User: What surface does the binder cover on this HEPN domain-containing protein from Gammaproteobacteria?

Target: MTNKMLFVRGYDHSIYMMANEFYHLATSIPVSERYAAYIVNLSFSIELYIKSLDVSQLMVFIENDLFADSIEKIVNVRVSGHSLLSMFSKLPREIRAEMESEYDKQFGFNLVSDLESIKNAFVEYRYIFEKNSSSINLSAVEDIAEFLKNFIEQRYR

Starting minibinder: HPLTREELIERGINLGFRMREYLRERGFTLKGVRVSFDPSEVEVIVRTDNEAIKAALAEFLAQ

Modelled complex:
């Protein structure tokens, strides 16, 4: 019995579309109501946008007496966790460099520095009220989410 | 009744996003907006040396 394995690495449009759902949920919130849910949904969209850029799919051909050829697709997101900076750092070097260049062109800011400032936003905001002190970079949350949505859309039309 | 710490933090966050939107509507991009807090206070911090942005923020805050 021979199992054949094929690793396919790249962009996953389904994850990008899921990120868009959370981005849309956030941006549909009226400006006068933007605080907790707005930050959480933007942060989750950012996480999913990053995850969409480095997906490994393992395809296993399983020989079956009832079916001559069957393919079992195993989607494995290579980037994991909720630290946004750590997740970005695990992306392939070429795409990281391209994103850093385009972010600087668009906003005049450093992408890595802005990601550092919000790296645990999803986790930190859920527990923010338990902290004695903290700081939240509101500009970076909005700018990074907008950047990722548009960058991925343009690159993978 | 007095606001809870949670309510003050949330109001600070909302103020920061409203400032950004007010300026965006007027053709400005307001960067460097942060909410900072400790046990004593909640601050909305805006860092800019752009005089037009400062004037627009003064108008926003006067509302």
């Amino acid at each position: 019995m021979t199992n054949k394995m094929l690793f396919v690495r790249g962009y996953d449009h389904s994850i990008y579309m899921m990120a868009n759902e959370f981005y849309h949920l956030a941006t549909s919130i009226p400006v006068s109501e933007r605080y907790a849910a707005y930050i959480v949904n933007l942060s989750f969209s950012i996480e999913l946008y990053i995850k969409s850029l480095d997906v490994s799919q393992l395809m296993v051909f399983i020989e079956n007496d009832l079916f001559a050829d069957s393919i079992e697709k195993i989607v494995n997101v290579r980037v994991s966790g909720h630290s946004l900076l750590s997740m970005f750092s695990k992306l392939p070097r070429e795409i990281r460099a391209e994103m850093e260049s385009e972010y600087d062109k668009q906003f005049g800011f450093n992408l890595v520095s802005d990601l550092e400032s919000i790296k645990n936003a999803f986790v930190e905001y859920r527990y923010i009220f338990e902290k004695n002190s903290s700081s939240i970079n509101l500009s970076a949350v909005e700018d990074i989410a907008e950047f990722l949505k548009n960058f991925i859309e343009q690159r993978y039309r | 009744h007095p606001l809870t710490r949670e309510e003050l933090i949330e109001r600070g966050i909302n103020l920061g996003f409203r400032m950004r939107e007010y300026l965006r509507e007027r053709g400005f991009t307001l960067k460097g907006v942060r909410v900072s807090f400790d046990p004593s206070e909640v601050e909305v911090i805006v860092r800019t040396d752009n005089e037009a942005i400062k004037a627009a923020l003064a108008e926003f805050l006067a509302q």

Advisor: Its first helix lies across the target's Val31 to Ile39 stretch and Phe129, reaching the acidic Glu142 and Asp143. Its first strand pairs with the target's Ser134 to Leu138, and a loop meets Phe107 and Phe109. All structures and binding effects here are computed, not measured.

User: What does tryptophan in place of the binder's Phe17 do?

Advisor: That helix residue packs against the target's Arg34, Tyr38, Ile39, Leu138 and Glu142. The calculation strongly disfavors the change. No reliable pose emerges; the larger ring may not fit.

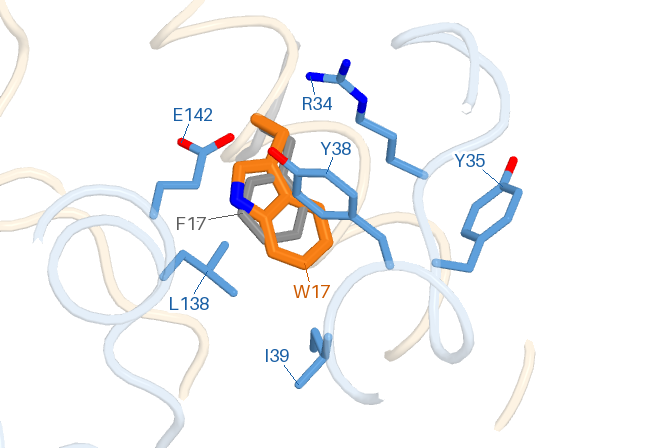
Tryptophan in place of Phe17 near target Tyr38 and Leu138, with the old side chain gray, the new orange and target residues blue. Only one of the repeated predictions is pictured each time, with dashes for its possible hydrogen bonds; the description keeps to bonds found in a majority of the models.

User: And threonine in place of Arg5?

Advisor: Early in the binder's helix, Arg5 hydrogen-bonds to the target backbone at Lys131 and Asn132. The modelled interface deteriorates. Threonine makes no lasting contact, probably for lack of reach.

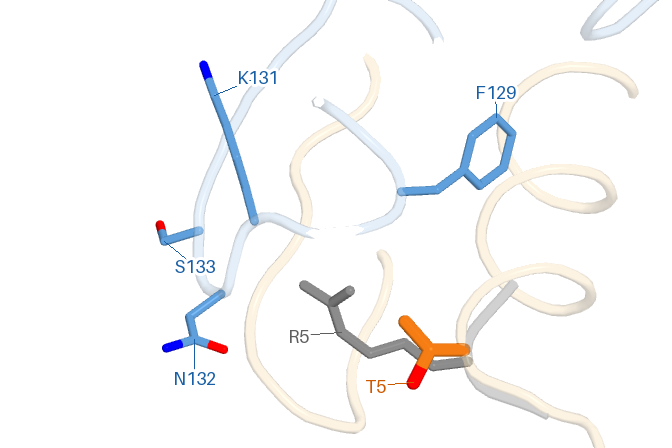
Threonine in place of Arg5, near target Lys131 and Asn132.

User: Proline in place of Asp38?

Advisor: This binder strand residue only grazes the target's Asn132 and Ser133. The variant scores below the incumbent, the best design so far. Proline grazes the same pair, but the binder's Arg5 loses its hydrogen bonds, perhaps because the rigid ring distorts the strand's end.

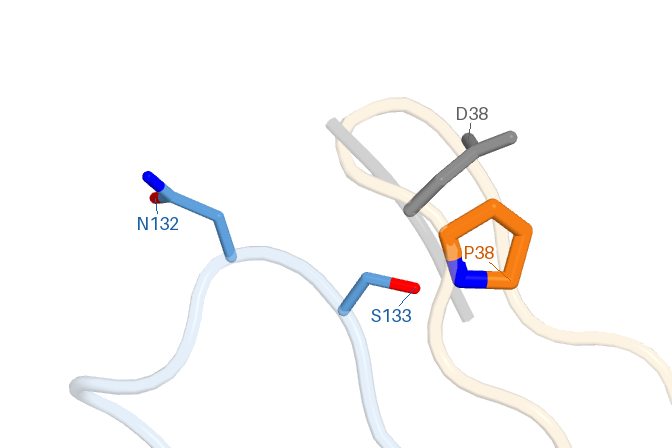
Proline in place of Asp38, near target Asn132 and Ser133.

User: Isoleucine in place of Val33?

Advisor: In the binder's strand, Val33 rests on the target's Leu138 and forms backbone hydrogen bonds with it and Ser139. The change is expected to reduce affinity. Isoleucine keeps the Leu138 bond but merely presses against Ser139, suggesting that extra bulk disturbs the pairing.

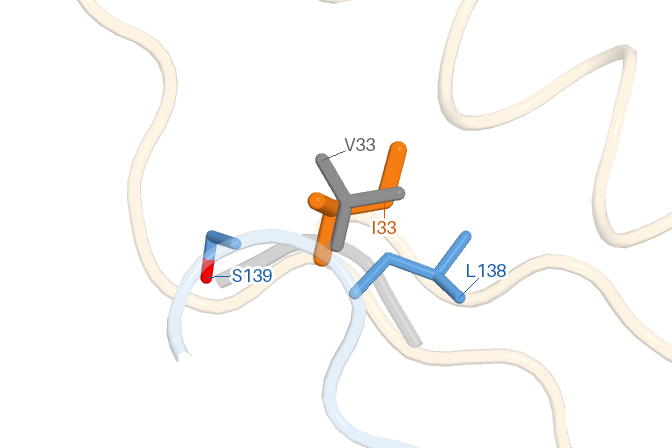
Isoleucine in place of Val33, near target Leu138 and Ser139.

User: Leucine in place of Lys31?

Advisor: From the binder's loop, Lys31 contacts the target's Phe107 and Phe109 and hydrogen-bonds to the Phe107 backbone. The result is about level with the incumbent. Leucine only brushes Phe109 and Ser139, so those lysine contacts seem dispensable.

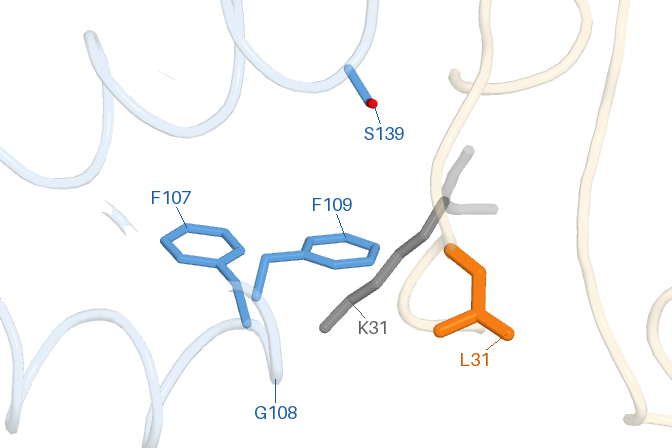
Leucine in place of Lys31, near target Phe107 and Phe109.

User: Methionine in place of Phe37?

Advisor: This binder strand residue lies against the target's Ile128, Ser133 and Ser134. Methionine is inferior by the score. It keeps the backbone pairing with Ser134 and reaches Ser135 and Ile136, but a flexible chain may fill this site less well than a ring.

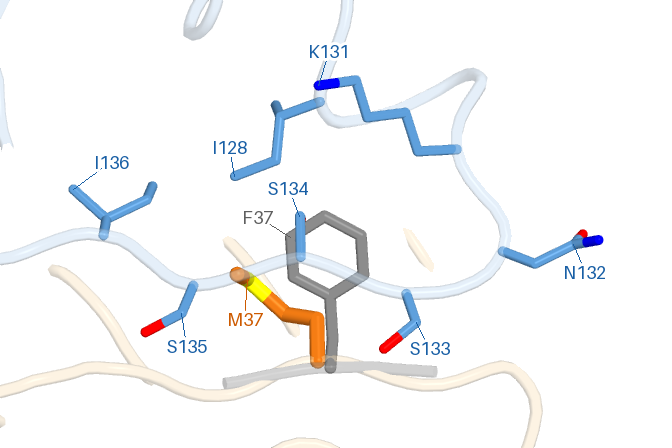
Methionine in place of Phe37, near target Ile128 and Ser134.

User: Asparagine in place of Arg20?

Advisor: From the binder's helix, Arg20 forms salt bridges with the target's Glu142 and Asp143 and a hydrogen bond with Ser139. The modelled interface deteriorates sharply. Asparagine hydrogen-bonds to Ser139 and Glu142, but lacks the charge this patch probably needs. New salt bridges from the binder's Arg24 do not compensate.

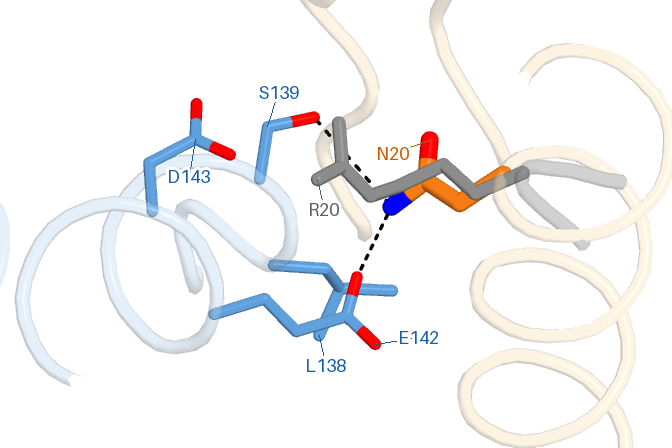
Asparagine in place of Arg20, near target Glu142 and Asp143.

User: Aspartate in place of Phe17?

Advisor: The binder's ring sits among the target's Tyr38, Ile39 and Leu138. This variant scores far below the incumbent. Its pose is uncertain, but burying a negative charge in a largely nonpolar pocket beside Glu142 is likely costly.

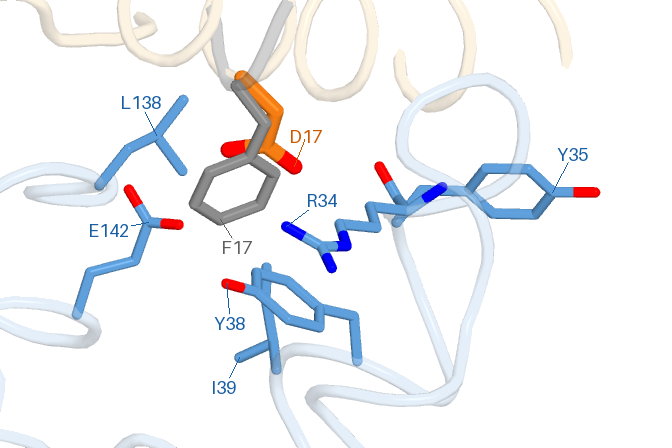
Aspartate in place of Phe17, overlaid on the earlier design's pose, near target Ile39 and Glu142.

User: Glutamate in place of Arg20?

Advisor: The binder's arginine pairs with the target's Glu142 and Asp143. The change is expected to reduce affinity greatly. Glutamate still bonds to Ser139 but sits close to Glu142, where like charges presumably repel.

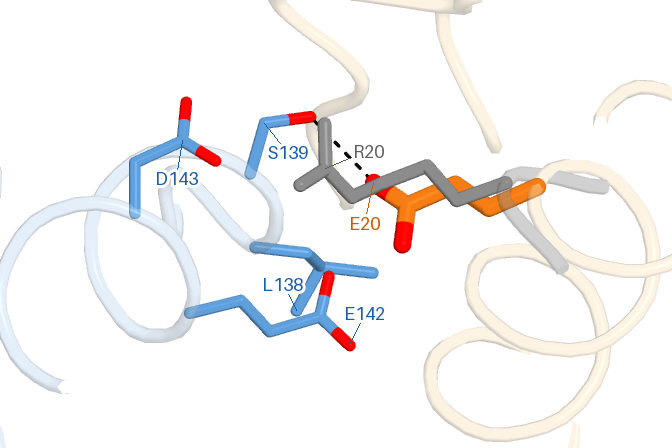
Glutamate in place of Arg20, near target Ser139 and Glu142.

User: Leucine in place of Gly32?

Advisor: This binder loop residue hydrogen-bonds to the target's Ser139 through its backbone. The calculation shows no real preference. Leucine keeps that bond and touches Phe109, while the binder's Lys31 trades Phe107 for salt bridges with Asp114 and Asp143. Gains and losses may cancel.

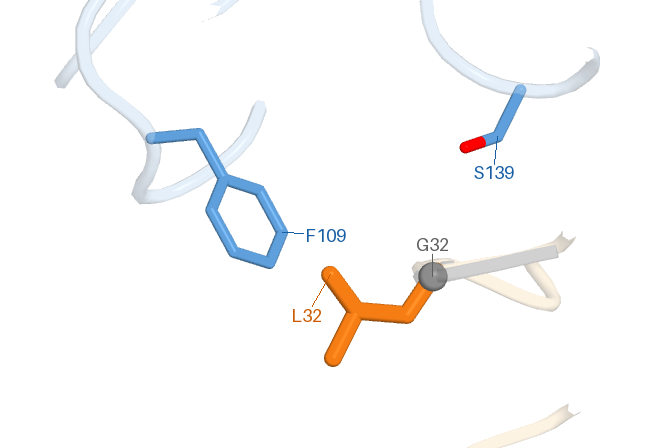
Leucine in place of Gly32, near target Phe109 and Ser139.

User: Leucine in place of Asn14?

Advisor: From the binder's helix, Asn14 hydrogen-bonds to the target backbone at Val31, Ser32 and Arg34. The calculation disfavors leucine. It leans on the target's Glu33, Arg34 and Tyr35, but packing apparently cannot replace the amide's bonds.

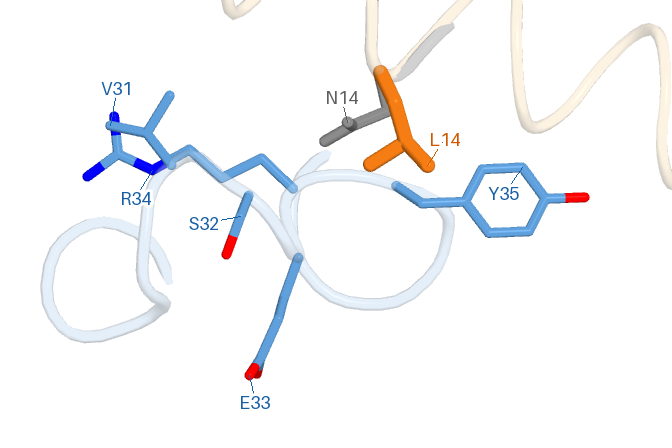
Leucine in place of Asn14, near target Val31, Ser32 and Arg34.

User: Histidine in place of Thr29?

Advisor: This binder loop residue has no consistent contact with the target. The modelled interface improves, and this design becomes the incumbent. Histidine packs against the target's Phe107 and hydrogen-bonds to Asp143, so a polar ring plausibly suits both neighbors. The binder's Lys31 also shifts from Phe107 to Tyr103, Asp114 and Asp143.

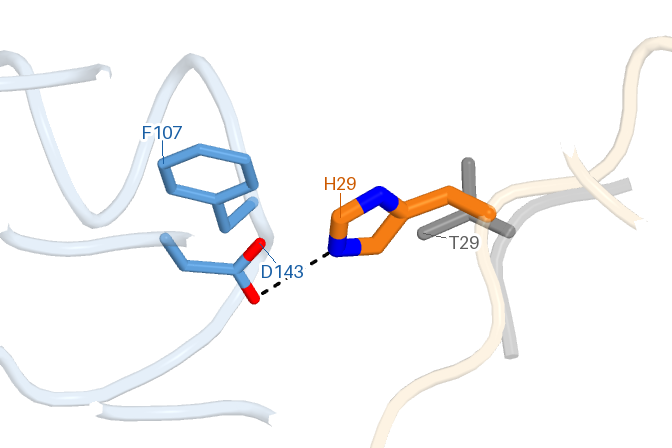
Histidine in place of Thr29, near target Phe107 and Asp143.

User: Leucine in place of Phe17?

Advisor: The binder's ring occupies the pocket formed by the target's Arg34, Tyr38, Ile39, Leu138 and Glu142. Leucine is superior by the score and joins His29 in the incumbent. It touches the same residues, while the binder's Glu10 and Ile13 gain contact with the target's Ala36. A smaller nonpolar group may let the helix settle more comfortably.

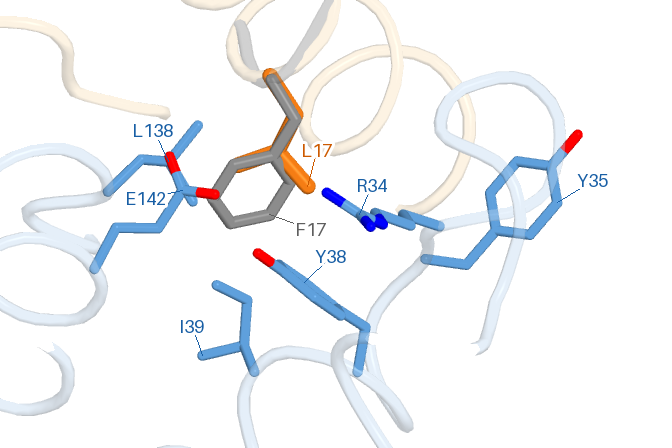
Leucine in place of Phe17, near target Tyr38, Ile39 and Leu138.

User: Arginine in place of Lys31?

Advisor: The binder's lysine now bonds to the target's Tyr103, touches Phe109 and forms salt bridges with Asp114 and Asp143. Predicted affinity is essentially unchanged, so lysine stays. Arginine keeps the salt bridges and swaps Tyr103 for the Ser139 backbone, apparently an even exchange.

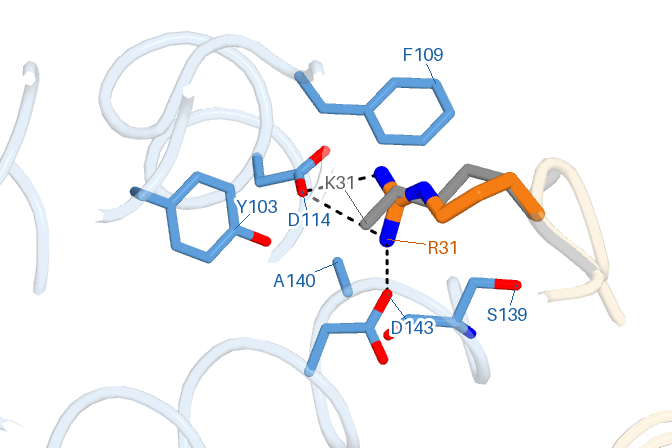
Arginine in place of Lys31, near target Asp114 and Asp143.

User: Tyrosine in place of Phe37?

Advisor: The binder's ring now contacts the target's Ile128 and Lys131 through Ser134. The two score about alike, and phenylalanine remains. Tyrosine preserves that packing and adds a hydrogen bond to the Ile128 backbone, which may only repay the cost of shedding water.

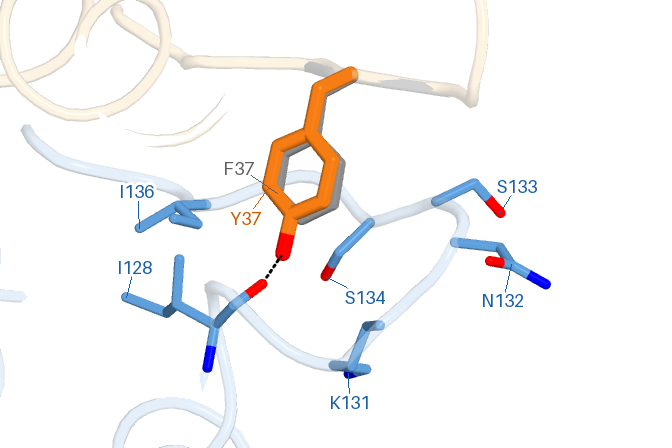
Tyrosine in place of Phe37, near target Ile128 and Ser134.

User: Threonine in place of Arg20?

Advisor: The binder's arginine still engages the target's Ser139, Glu142 and Asp143. Threonine is far inferior by the score. Short and neutral, it scarcely reaches Ser139 or Glu142. As with asparagine and glutamate, losing the long, positive side chain is the likely cause.

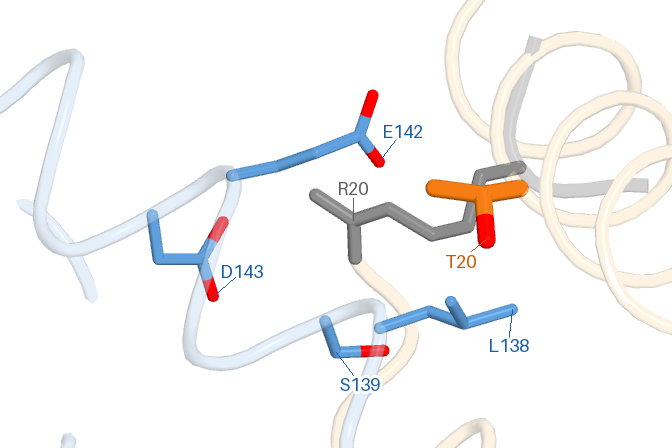
Threonine in place of Arg20, near target Ser139, Glu142 and Asp143.

User: Lysine in place of Arg24?

Advisor: This binder helix residue starts out paired with the target's Glu142, but has no stable contact in the incumbent. The modelled interface holds level. Lysine finds no partner either, which probably explains the tie.

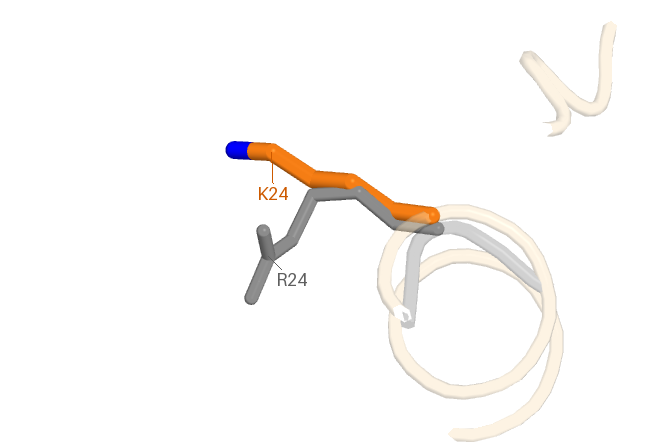
Lysine in place of Arg24, with no target residue near enough to draw.

User: Alanine in place of Arg18?

Advisor: On the binder's helix, Arg18 rests against the target's Val31. The calculation is about indifferent, and arginine stays. Alanine hardly touches Val31, suggesting that this contact contributes little.

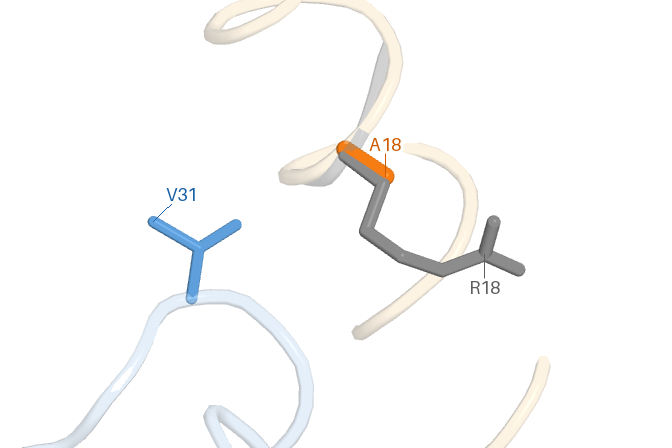
Alanine in place of Arg18, near target Val31.

User: Which design is best overall?

Advisor: The one with histidine in place of Thr29 and leucine in place of Phe17. It scores far above the start, and its interface is predicted with confidence.

Final sequence: HPLTREELIERGINLGLRMREYLRERGFHLKGVRVSFDPSEVEVIVRTDNEAIKAALAEFLAQ

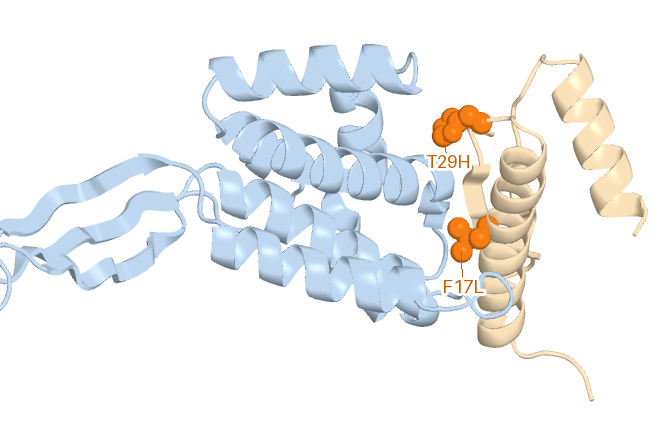
The final complex, with the target pale blue, the binder pale orange and the changed side chains as orange spheres.

User: What does this target want from a binder?

Advisor: The predictions favor arginine at binder position 20, facing the target's Glu142 and Asp143, and a moderately sized nonpolar group at 17, with leucine ahead of phenylalanine. They favor histidine at 29, beside the target's Phe107 and Asp143, and side chains that bond to the target's backbone, namely Arg5 and Asn14. Along the binder's strand, they prefer compact valine at 33 and an aromatic ring at 37. Binder positions 18, 24, 31 and 32 tolerate the changes tried.

The calculation argues most strongly against tryptophan or aspartate at 17 and shorter neutral or acidic residues at 20, and also against proline at 38.